The target was restriction endonuclease subunit S, from bacteria.

Target sequence: MFSPLNALSQVFTAVVFRDQPPQEDPKGNVRALAIRDLVSSKPLQWHDLPRVAVQDKYLAHCLQPGDVVIPSRGDYYKAWLFPQAEEPVLPVGQLNVIRPSPSIDAGYLVWYLNLKATQAKISLMLTGSSIKALTKTSLVSLEIETPDLPRQRRIAELDQTTRRIRAIRHRLSELDDAEIAYVTSQLLRAGGAHA

Starting nanobody, numbered sequentially along the chain: QVQLQESGGGLVQAGGSLRLSCAASRSVFKIFITNWYRQPPGMQRELVATIYDDGSTFYADSVKGRFTISRDRARNTVYLQMNSLKPEDTGVYYCNALVRAYWSPLPRWYWGQGTQVTVSS

All structures and binding effects described here were computed, and none was measured.

## Design 1: L98F and R108I

Both replacements fell in the binder's CDR3, where L98 packed on target P88, and R108 lay against target E86 and E87, near the like-charged R51. With L98F and R108I introduced, the predicted complex was far weaker, and the starting design remained the incumbent. No reliable pose emerged, so crowding by phenylalanine and loss of charge beside the glutamates were only possible explanations.

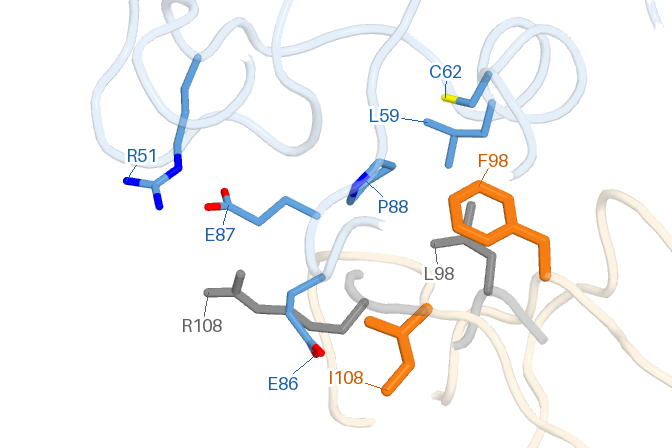
R108I and L98F near target E86, E87 and P88, with old side chains gray, new ones orange and target residues blue. The close-ups each come from a single predicted structure, whose polar contacts are dashed; a bond that most other predictions lack is treated as absent in the text.

## Design 2: Y52K and R100A

Binder Y52, in CDR2, rested on target A60, while R100, in CDR3, formed a salt bridge with target D56. The model suggested that Y52K with R100A loosened binding, and the pair was dropped. K52 hydrogen-bonded to the A60 backbone but sat near positively charged target R99. A100 lost contact, and binder K30 also let go of D56. Repulsion and lost salt bridges probably both contributed.

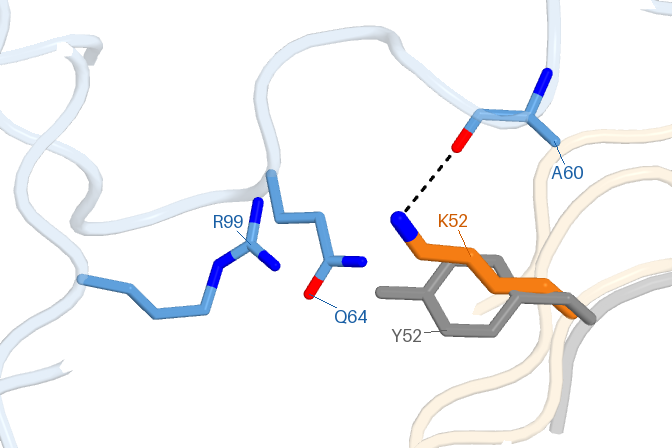
Y52K beside target A60, Q64 and R99.

## Design 3: V99L and P105G

In CDR3, V99 had no steady target contact and P105 only grazed target N29. V99L with P105G was predicted to favor complex formation, and this became the incumbent. Neither new residue held the target, but binder L98 gained packing on target C62 and L106 on N29, while R108 no longer sat close to R51. Glycine's flexibility may have let the loop settle, though leucine's share could not be separated.

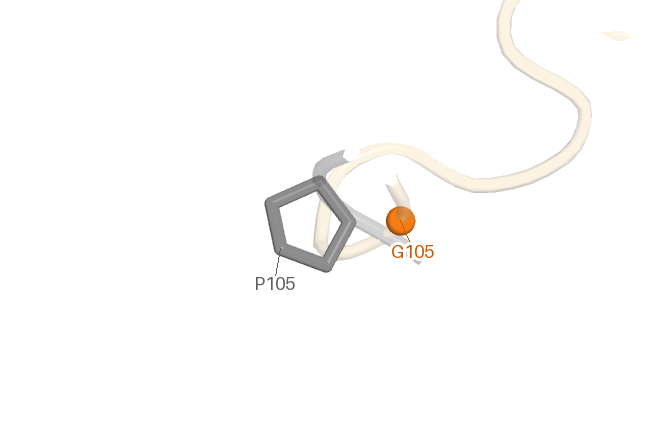
P105G, with no target residue close enough to draw.

## Design 4: Y52W and R108K

Binder Y52 still packed on target A60, and R108 on E86 and E87. In the Y52W, R108K variant, predicted binding was much weaker than in the incumbent, which stayed. W52 kept the A60 packing and hydrogen-bonded to its backbone, while K108 formed a salt bridge with E86 but left E87. These plausible contacts did not explain so large a loss.

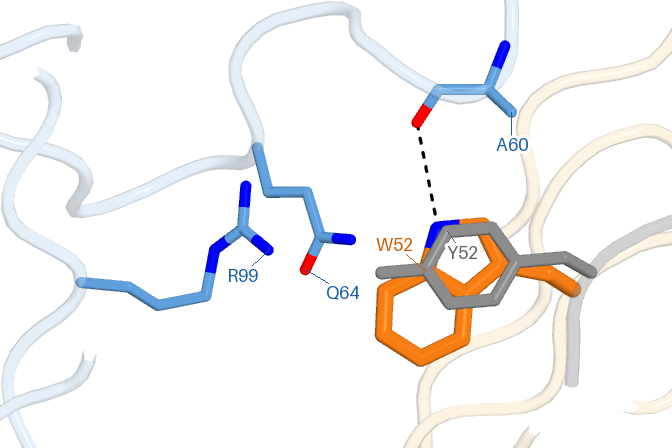
Y52W beside target A60, Q64 and R99.

## Design 5: F32Q and F58N

Binder F32, in CDR1, packed on target D56 and L59, and F58, in CDR2, on target Q10. When both became amides, the modeled complex was far weaker, and the incumbent stood. Q32 merely brushed D56, N58 lost contact, and the packing on C62 and N29 gained in design 3 disappeared. The broad aromatic faces had probably helped seat the binder.

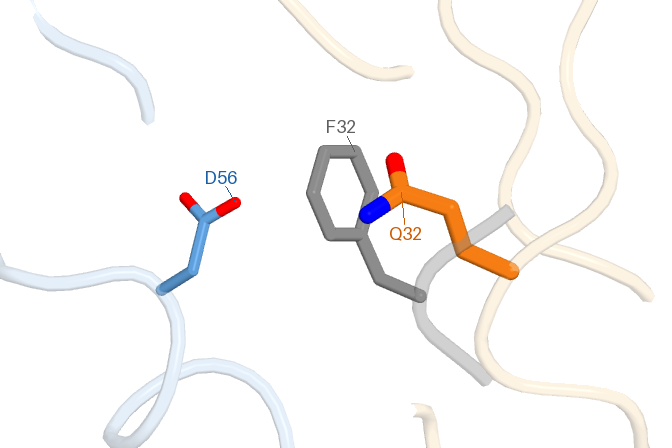
F32Q near target D56, with the old binder laid onto the new pose.

## Design 6: K30L and L98I

In the incumbent, K30 of CDR1 had no steady contact, while L98 packed on target C62 and P88. The modeling suggested that K30L with L98I greatly loosened binding, so neither was kept. No trustworthy pose was found. Isoleucine branches closer to the backbone and may have fitted leucine's site poorly, but removing the lysine near target D56 could also have mattered.

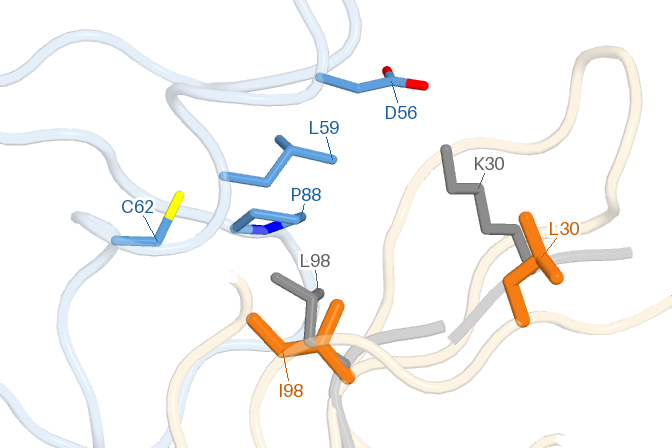
L98I and K30L near target D56, L59, C62 and P88.

## Design 7: N96V and P107E

In CDR3, N96 grazed target P65, and P107 nestled against target N29, L59 and P88. N96V with P107E was predicted to strongly disfavor complex formation, leaving the incumbent unchanged. The variant had no dependable pose. Glutamate would plausibly be costly against this largely nonpolar patch, although valine could have shared the blame.

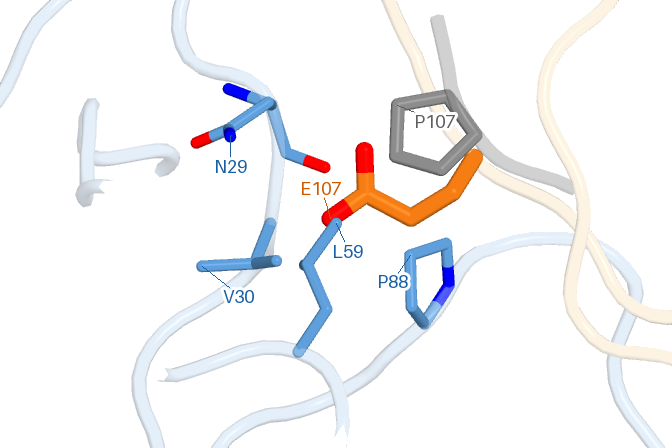
P107E near target N29, L59 and P88, with the variant laid onto the earlier design's pose.

## Design 8: F29S and W103D

Neither F29 in CDR1 nor W103 in CDR3 touched the target steadily. In the F29S, W103D variant, predicted binding was stronger, and it became the incumbent. The new polar side chains made no steady contacts either, so the gain had no direct explanation. An effect on loop conformation was possible.

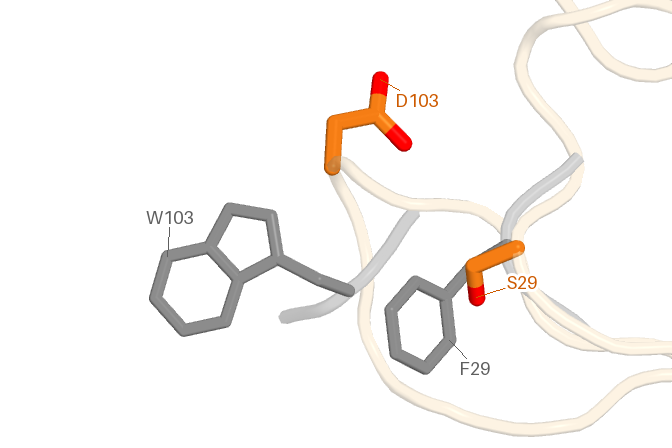
F29S and W103D, with no target residue close enough to draw.

## Design 9: Y52T and P107A

Binder Y52 now hydrogen-bonded to target Q64 and R99, and P107 still packed on N29, L59 and P88. With Y52T and P107A introduced, the computed complex was weaker, and both were discarded. T52 only skimmed target A60, and A107 hardly reached L59 and P88. Both side chains seemed too short for their predecessors' jobs.

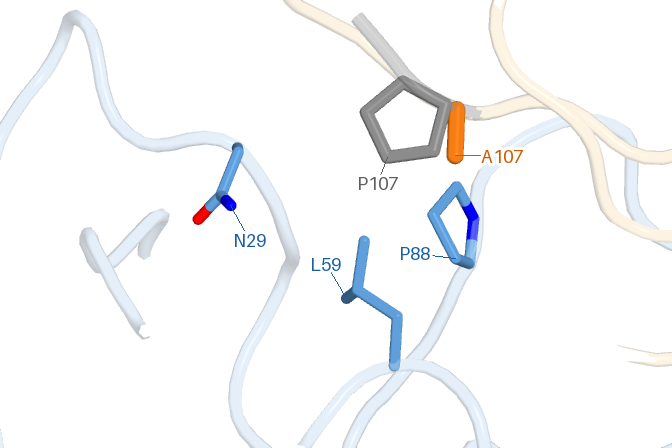
P107A beside target N29, L59 and P88.

## Design 10: F58A and L106Y

Binder F58 lay on target Q10, and L106, in CDR3, on N29. The model indicated that F58A with L106Y loosened binding, so the incumbent held. A58 scarcely reached Q10, and Y106 packed on target G28 and R51 instead of N29. Binder P107 lost P88, and R108 lost its packing on E87. Removing the ring at 58 was a likely cost, perhaps compounded by the shifted CDR3 contacts.

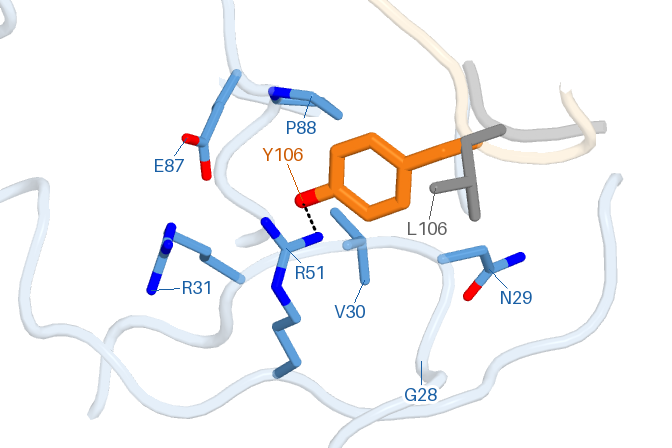
L106Y near target G28, N29 and R51.

## Design 11: K30Y and F32Y

In this incumbent, binder K30 formed a salt bridge with target D56, and F32 packed on D56 and L59. K30Y with F32Y was expected to disfavor complex formation and was not carried forward. Y32 kept the packing and added a hydrogen bond to D56, but Y30 made no steady contact, and binder L98 lost C62. The neutral hydrogen bond apparently could not make up for these losses.

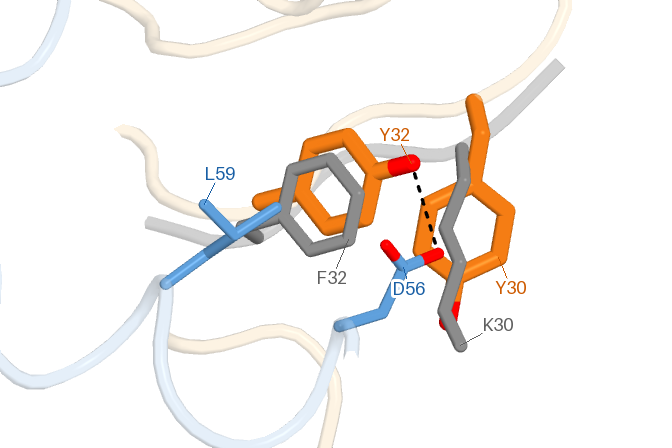
F32Y and K30Y near target D56 and L59.

## Design 12: N96R and R100Q

Binder N96 lightly touched target P65, while R100 paired with D56. In the N96R, R100Q variant, modeled binding was far weaker than in the incumbent, which was retained. R96 packed on P65 and hydrogen-bonded to the target A85 backbone, but Q100 lost contact, and packing on P88 and E87 diminished. As in design 2, losing the charge at 100 probably hurt, and the bulky R96 may have added strain.

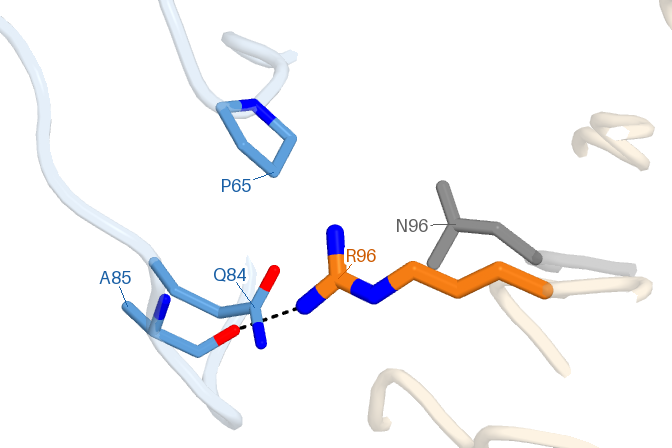
N96R beside target P65, Q84 and A85.

## Design 13: L98F and R108S

Binder L98 sat against target L59, C62 and P88, while R108 packed on E86 and E87 and formed a salt bridge with the latter. With L98F and R108S introduced, the predicted complex was much weaker, and the incumbent stayed. No reliable pose was obtained. Design 1 had changed the same positions, so overfilling at 98 and losing arginine at 108 remained inseparable explanations.

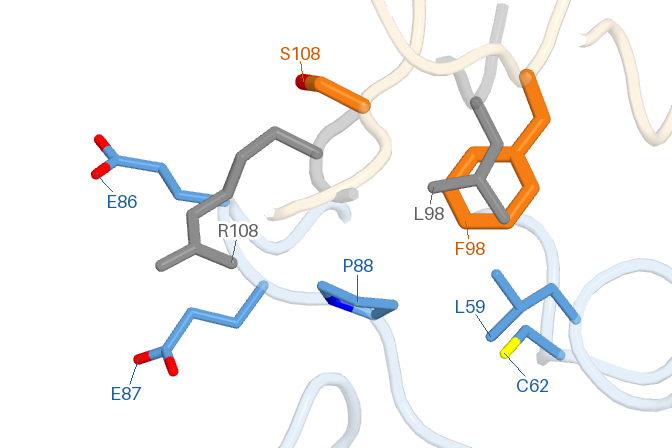
L98F and R108S near target L59, C62, E86, E87 and P88.

## Design 14: F58Y and L106R

Binder F58 packed on target Q10, and L106 on N29. The model suggested that F58Y with L106R left binding about the same, and the incumbent was kept. Y58 preserved the Q10 packing. R106 hydrogen-bonded to the backbone of target P26 and G28 but lay against positively charged R51, while P107 lost P88 and R108 its packing on E87. Gains and losses may have canceled.

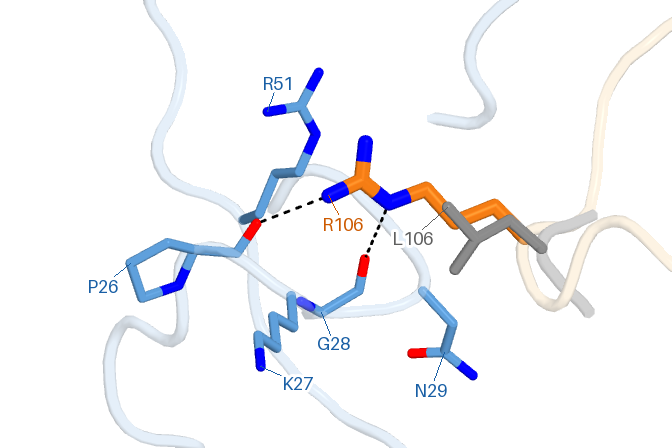
L106R near target P26, G28 and R51.

## Design 15: F58G and P107I

Binder F58 again rested on target Q10, and P107 on N29, L59 and P88. F58G with P107I was predicted to disfavor complex formation, and the incumbent stood. G58 made no steady contact. I107 retained L59 and P88, but both it and L106 lost N29. The missing ring and the less rigid loop were both plausible costs.

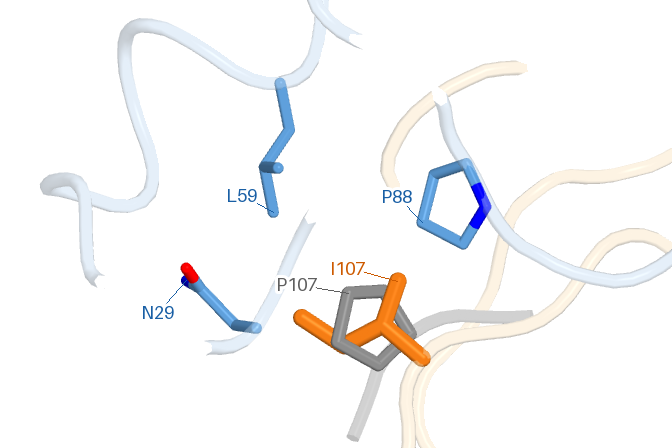
P107I beside target N29, L59 and P88.

## What the predictions favored

Design 8 was the best overall, with far better predicted binding than the start. It carried F29S, V99L, W103D and P105G, none of which touched the target steadily.

Final sequence: QVQLQESGGGLVQAGGSLRLSCAASRSVSKIFITNWYRQPPGMQRELVATIYDDGSTFYADSVKGRFTISRDRARNTVYLQMNSLKPEDTGVYYCNALLRAYDSGLPRWYWGQGTQVTVSS

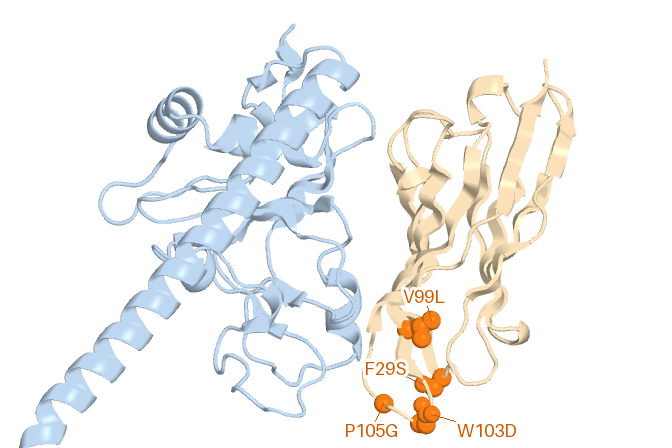
The final complex, with the target pale blue, the binder pale orange and side chains differing from the start as orange spheres.

Because replacements always came in pairs, preferences at single positions remained inferences. The predictions favored a compact nonpolar center, with binder L98 and P107 against target L59 and P88. Positive side chains flanked it: K30 and R100 at target D56, and arginine at 108 beside E86 and E87. Aromatics suited binder position 32 on target L59 and position 58 on Q10, while tyrosine at 52 reached Q64 and R99. Binder W109 and W111, never varied, covered target Q64, P65, Q84 and E86.

The predictions argued against reshaping L98, replacing P107, stripping away the aromatic rings or removing the charges facing D56. Extra hydrogen bonds did not rescue designs that lost established contacts. The favored route was to preserve those contacts and adjust the loop residues around them.